# Side-chain replacements in a minibinder for a Coemansia TPR-like protein

A tryptophan, next to a tyrosine on the same helix, marks this site on a TPR-like protein from Coemansia. Leucines and positively charged side chains line much of the remaining surface. Every structure and outcome here comes from prediction, and none from a laboratory measurement.

Target sequence, possibly one domain of the protein: MTDPSNKEENSAKGLAHKQAADAAFKEGDFMLAVKEYHTAVLHLRGLDSSPLSLAKVKGEKDVKEEDITEGQKLMSTIYSNMALCHMRLGRPARVTYWAKQALAVNPFNAKAKFRLVQGLVREGATIKAAALLDELEKAGPEDPAFAAERRNIEAMDRKADAKQRKELAGMFDRANKDAKEAEGTEETKDTEGNDAGRD

Starting binder, 85 residues: DLEELLSLLKDILSQADSAEEKKELLKQFMLMLDDWIEDEIEKGGNSEDAEEIKKKFKKRAIKELLKEIEESEARFSSDDDTDDD

Backbone model:
Amino acid sequence: MTDPSNKEENSAKGLAHKQAADAAFKEGDFMLAVKEYHTAVLHLRGLDSSPLSLAKVKGEKDVKEEDITEGQKLMSTIYSNMALCHMRLGRPARVTYWAKQALAVNPFNAKAKFRLVQGLVREGATIKAAALLDELEKAGPEDPAFAAERRNIEAMDRKADAKQRKELAGMFDRANKDAKEAEGTEETKDTEGNDAGRD
Amino acid sequence: DLEELLSLLKDILSQADSAEEKKELLKQFMLMLDDWIEDEIEKGGNSEDAEEIKKKFKKRAIKELLKEIEESEARFSSDDDTDDD
Repeated sequence: MTDPSNKEENSAKGLAHKQAADAAFKEGDFMLAVKEYHTAVLHLRGLDSSPLSLAKVKGEKDVKEEDITEGQKLMSTIYSNMALCHMRLGRPARVTYWAKQALAVNPFNAKAKFRLVQGLVREGATIKAAALLDELEKAGPEDPAFAAERRNIEAMDRKADAKQRKELAGMFDRANKDAKEAEGTEETKDTEGNDAGRD
Repeated sequence: DLEELLSLLKDILSQADSAEEKKELLKQFMLMLDDWIEDEIEKGGNSEDAEEIKKKFKKRAIKELLKEIEESEARFSSDDDTDDD
């Protein structure tokens, strides 16, 4: 149904907007970059009746890298670049979202997988991030960026452990203070509760 | 503009084959609108007006999504005993 000339025009517009987004990124205008990447996606989706941006690799069966179309590779690159823009904007949930979209379109996009690691780290999901980082380190050449994120994961785990110890100590202090207040007001209040959850 | 964005959304929704794909597409459009609104606010736009535009777009976009899903299910067959919603 789509006119072939419209398809070429949409392809040209999509690529032009991607180039504009890339230029905006280099200039540090990350909001403009994201805006232009969105526009590129809108034009490029009209080229493929397959669900490029919604294409989960069904069942994650034996999909091979050669099965990924050039359109899927391009869309995955754009989504991965959007994740990077959001990382610079300090929006970790958006980083994670767009990295997942990039992987759904092209599961072999190593940059997108690393963006997912970065987003998960910044969201505090360090267990998932470490597992994905392990996959990246096994699959390809060593990269100093992976080691840097490994250190970020370890630092966050140390902070989480320290905070947990601090919160546990604070719970003890509040319980003692509550006991003193109850003692000063009413001595025999039953403490029959199931509350002392540790998380 | 909004009418242009709605027209593009309608075209893309009509090309998607499943209700799940159509719903994900709408989610992506709403994220795009959020980014567009934040850009406008950064440039000195009125955040209250921007949120009103977003609400208007969301209402119209959901209406179009439901219309597309209904038309798709009618063509496929009405013998499906499972409600997608």

The binder's first helix leans on target Leu42 and Arg45, while its second reaches from target Tyr97 and Trp98 past Arg94 to Lys35. Each step makes a replacement in the binder and is compared with the reference, the best design so far.

## Step 1: p.Leu25Phe

Predicted affinity is lower. Binder Leu25 rests against target Arg45; phenylalanine also reaches Leu42, but the pose shifts. Among other changes, binder Gln28 loses its contact with target Tyr97 and its hydrogen bond to Gln101. The ring may be too bulky for the original arrangement.

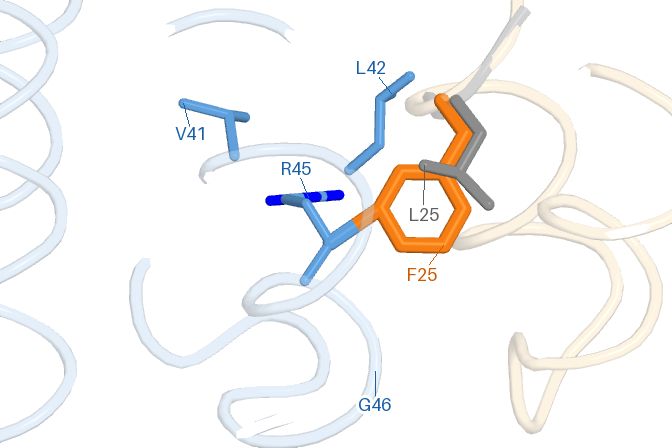
p.Leu25Phe near target Leu42 and Arg45, with the old side chain (gray) laid onto the new pose, the new one orange and target residues blue. The close-ups each come from a single predicted structure, whose polar contacts are dashed; the text follows the consensus of the predictions, so the two can differ.

## Step 2: p.Glu24Lys

The variant ranks lower. Binder Glu24 hydrogen-bonds to target Tyr97, whereas the lysine variant cannot be placed reliably. Losing a hydrogen-bond acceptor and bringing positive charge near target Lys56 are plausible causes.

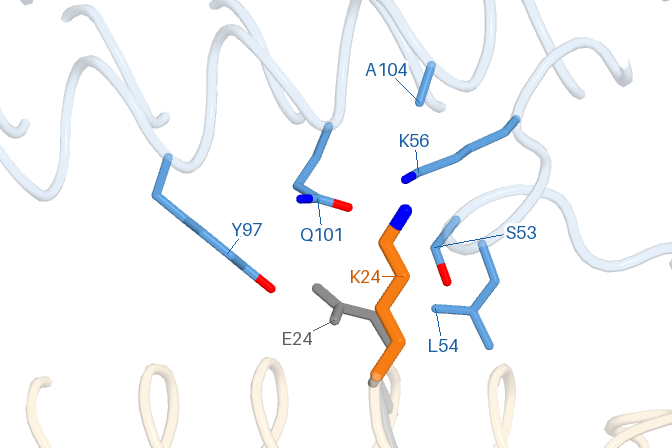
p.Glu24Lys laid onto the earlier pose, with target Lys56, Tyr97 and Gln101.

## Step 3: p.Ile12Trp

Predicted binding is reduced. Binder Ile12, on the first helix, touches target Arg45, and tryptophan covers Leu42 as well. The added contact does not explain the decline, though the large ring may fit awkwardly.

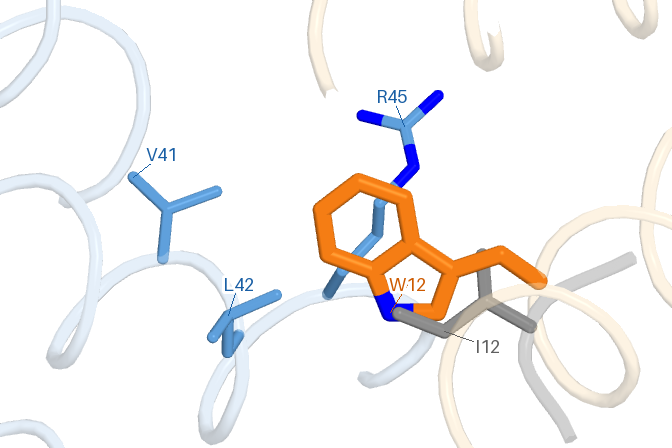
p.Ile12Trp beside target Val41, Leu42 and Arg45.

## Step 4: p.Asp35Asn

Predicted affinity is much lower. Binder Asp35 forms salt bridges with target Arg91 and Arg94, hydrogen-bonds to His38 and nestles against Met31 and Val34. Asparagine keeps nearly the same shape without the charge, and no dependable pose emerges. The negative charge therefore appears central to seating the second helix.

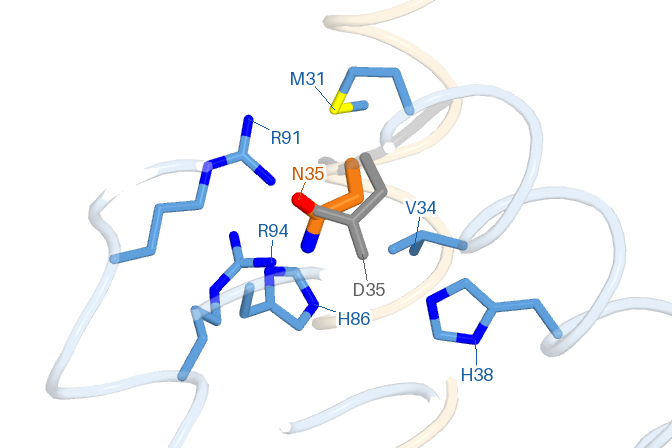
p.Asp35Asn laid onto the earlier pose, among target His38, Arg91 and Arg94.

## Step 5: p.Leu31Tyr

Predicted binding is improved. Like leucine, tyrosine at binder position 31 lies against target Arg94, Tyr97 and Trp98. Its flat ring probably matches the aromatic pair and the arginine more closely. Binder Gln28 also gains a hydrogen bond to target Tyr79. This variant becomes the reference.

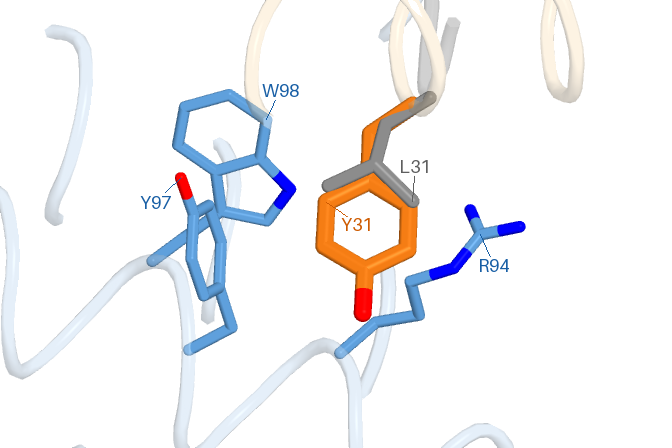
p.Leu31Tyr against target Arg94, Tyr97 and Trp98.

## Step 6: p.Ile12Met

Predicted binding is essentially unchanged. In the reference, binder Ile12 only grazes target Leu42 and Arg45. Flexible methionine settles against both, while the hydrogen bond from binder Gln28 to target Tyr79 disappears. These changes may cancel, or each may matter little. Isoleucine stays.

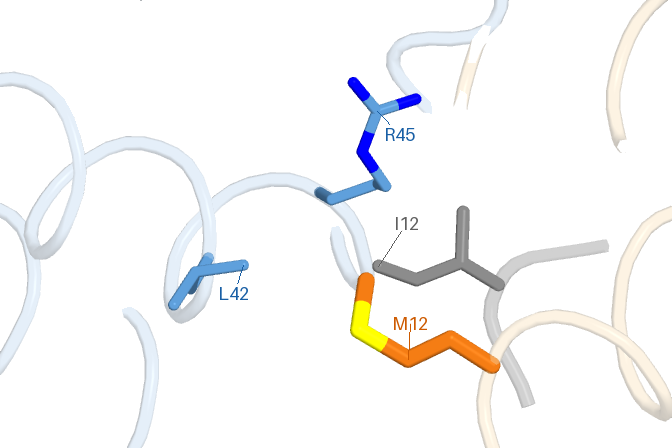
p.Ile12Met beside target Leu42 and Arg45.

## Step 7: p.Ile12Pro

This design ranks below the reference. Proline brushes target Leu42 and Arg45 as lightly as isoleucine does. The likelier cost lies within the binder, since proline lacks the backbone amide hydrogen that helps hold a helix together.

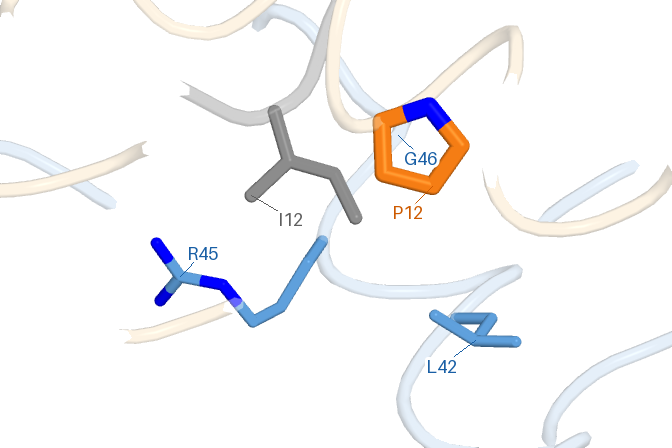
p.Ile12Pro near target Leu42, Arg45 and Gly46.

## Step 8: p.Glu21Lys

Predicted affinity is about level. Binder Glu21, early in the second helix, skims target Ala55, and lysine finds no lasting partner. Elsewhere, binder Glu40 gains a salt bridge with target Lys35, and binder Gln28 loses a hydrogen bond to target Arg45. Charge at position 21 seems to matter little in this pose, and the reference stands.

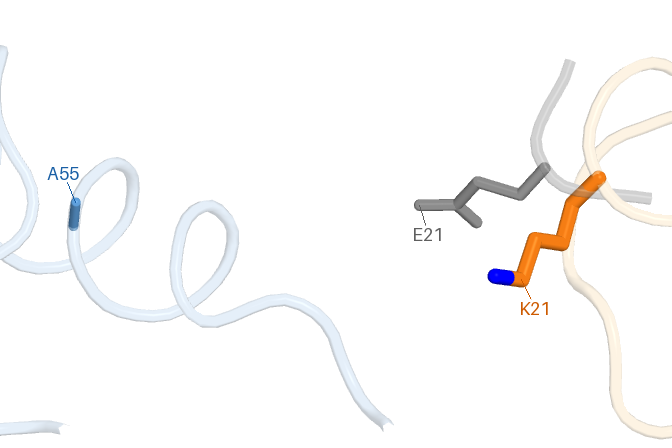
p.Glu21Lys near target Ala55.

## Step 9: p.Tyr31Arg

Predicted binding is sharply reduced. Binder Tyr31 sits against target Arg94, Tyr97 and Trp98; with arginine, the model finds no convincing placement. Arginine can stack on aromatic rings, but here it presumably meets repulsion from Arg94. Both leucine and tyrosine, being uncharged, avoid that problem.

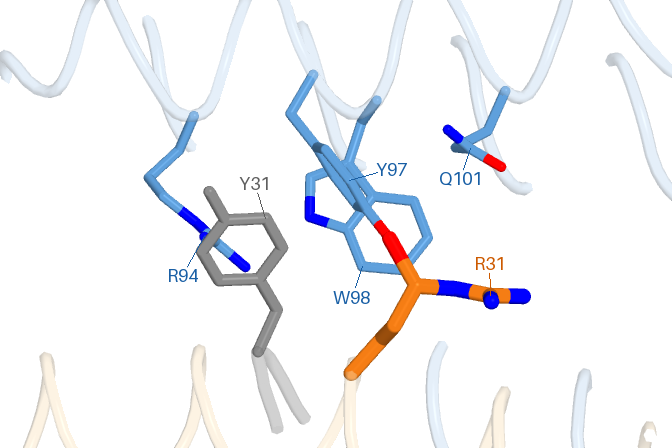
p.Tyr31Arg with target Arg94, Tyr97, Trp98 and Gln101.

## Step 10: p.Lys27Arg

The variant ranks alongside the reference. At binder position 27, either long, positive side chain lies along target Tyr97, so the two seem interchangeable. Farther away, binder Asp35 picks up contact with target Met31, and binder Asp39 approaches the similarly charged target Asp29. Lysine is retained.

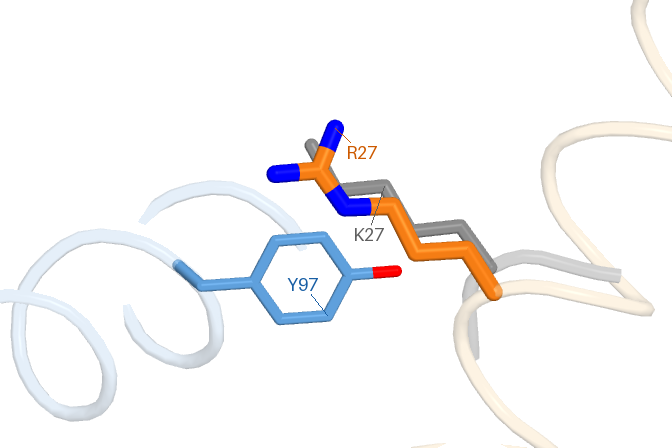
p.Lys27Arg alongside target Tyr97.

## Step 11: p.Asp39Leu

Predicted affinity is higher. Binder Asp39 forms a salt bridge with target Lys35. Leucine gives that up but still touches the lysine, and adds contact with target Met31 and Leu32. Covering this hydrophobic patch appears to be worth more than the charge pair. The new reference carries p.Leu31Tyr + p.Asp39Leu.

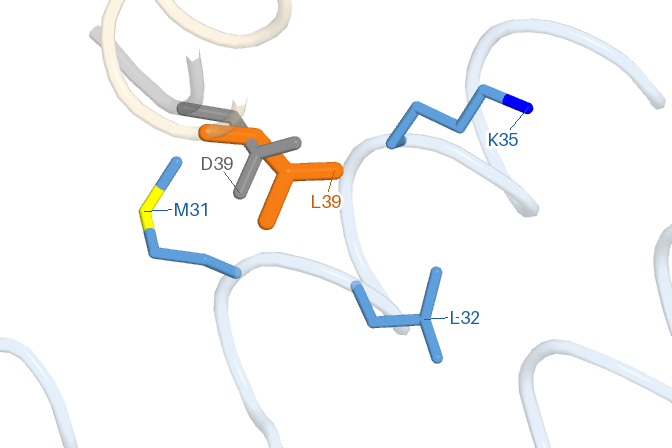
p.Asp39Leu against target Met31, Leu32 and Lys35.

## Step 12: p.Trp36Asp

The design ranks far lower. Binder Trp36 spans target Lys35 and Leu42, while the short aspartate abandons both and hydrogen-bonds to His38. Binder Asp35 loses its own hydrogen bond to that histidine as neighboring contacts rearrange. Both the lost hydrophobic cover and this disturbance probably contribute.

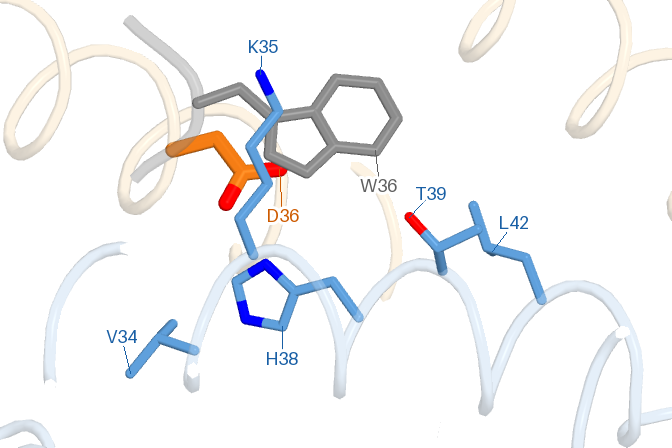
p.Trp36Asp among target Lys35, His38 and Leu42.

## Step 13: p.Glu21Phe

Predicted binding is reduced. Binder Glu21 makes only glancing contact with target Leu54 in this reference, and phenylalanine reaches the loop residue Pro51. Meanwhile, binder Glu24, Glu38 and Leu39 lose contact with target Tyr97, Met31 and Leu32, respectively. Since lysine was tolerated here, the ring is a likelier cause than the missing negative charge.

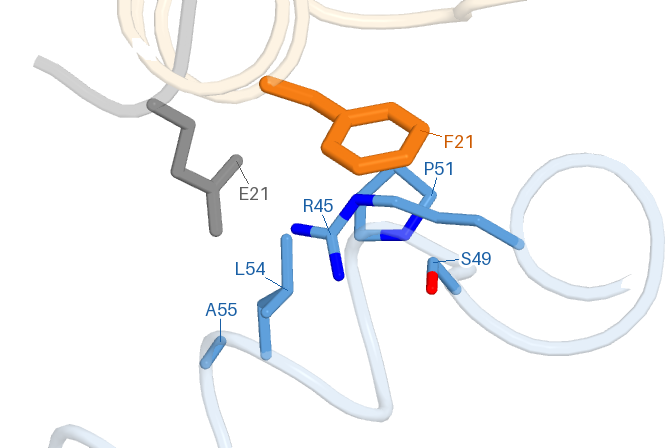
p.Glu21Phe near target Pro51, Leu54 and Ala55.

## Step 14: p.Glu42Tyr

Predicted affinity comes out lower. Binder Glu42 rests on target Met31, but tyrosine leaves it and scarcely reaches Arg91. Binder Glu24 and Gln28 also lose contact with target Tyr97. New contacts with target Leu42 and His38 elsewhere apparently fail to compensate.

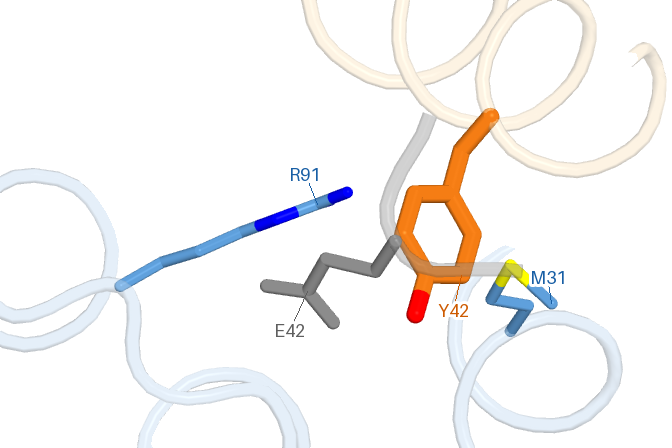
p.Glu42Tyr with target Met31 and Arg91, the old binder laid onto the new pose.

## Step 15: p.Leu5Asp

Predicted binding is greatly improved. Binder Leu5, early in the first helix, has no consistent target contact. Aspartate forms a salt bridge with target Lys35 and touches Leu42, plausibly anchoring this helix and restoring the charge partner that Lys35 lost in step 11.

Other contacts move too. Binder Glu21 hydrogen-bonds to the backbone of target Leu52, binder Leu25 trades target Arg45 for Leu52, and binder Met32 trades target Leu42 for Lys35. The gain may thus extend beyond the salt bridge. This variant becomes the reference.

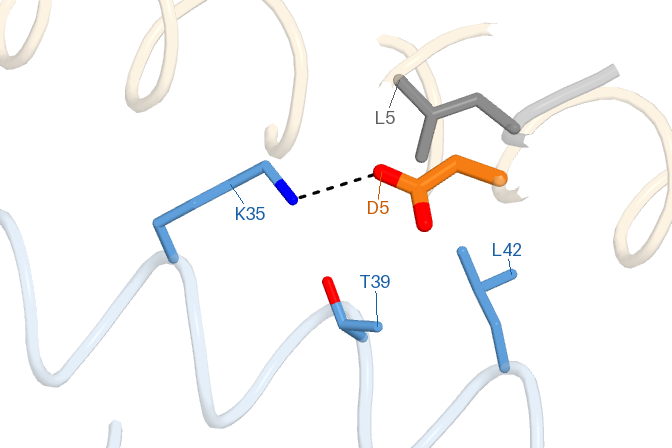
p.Leu5Asp with target Lys35, Thr39 and Leu42, the old binder laid onto the new pose.

## What the predictions favor

The best design is p.Leu5Asp + p.Leu31Tyr + p.Asp39Leu. It ranks far above the start, and its interface is predicted with confidence.

Final sequence: DLEEDLSLLKDILSQADSAEEKKELLKQFMYMLDDWIELEIEKGGNSEDAEEIKKKFKKRAIKELLKEIEESEARFSSDDDTDDD

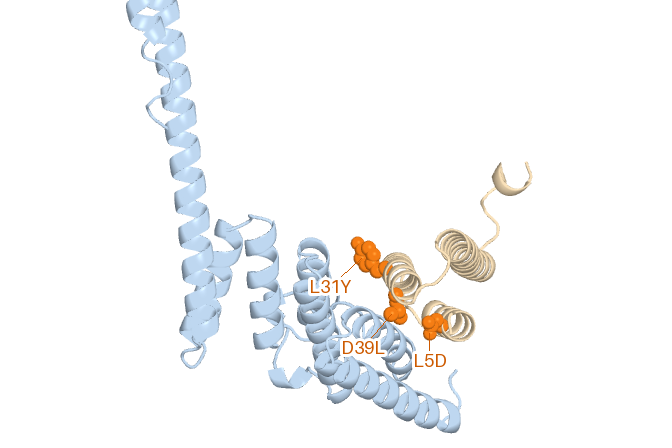
The final complex, with the target pale blue, the binder pale orange and the side chains that differ from the start as orange spheres.

The predictions favor acidic side chains facing the target's positive charges: binder Asp35 at Arg91 and Arg94, and binder Asp5 at Lys35. Binder Asp34 and Glu38 also pair with those arginines, though neither was varied. Binder Glu24 supplies a hydrogen-bond acceptor for target Tyr97.

Between these polar contacts, the modelled interface prefers uncharged cover. Binder Tyr31 suits target Arg94, Tyr97 and Trp98, binder Leu39 suits target Met31 and Leu32, and binder Trp36 suits the hydrocarbon stem of target Lys35.

The changes to avoid in the binder are removing the charge at position 35, placing positive charge at 24 or 31, shrinking Trp36 to aspartate and putting proline at 12. Aromatic rings at 12, 21, 25 and 42 all lower predicted affinity, even where they add contacts. Among the rings introduced, only the one facing the target's tyrosine and tryptophan is favored.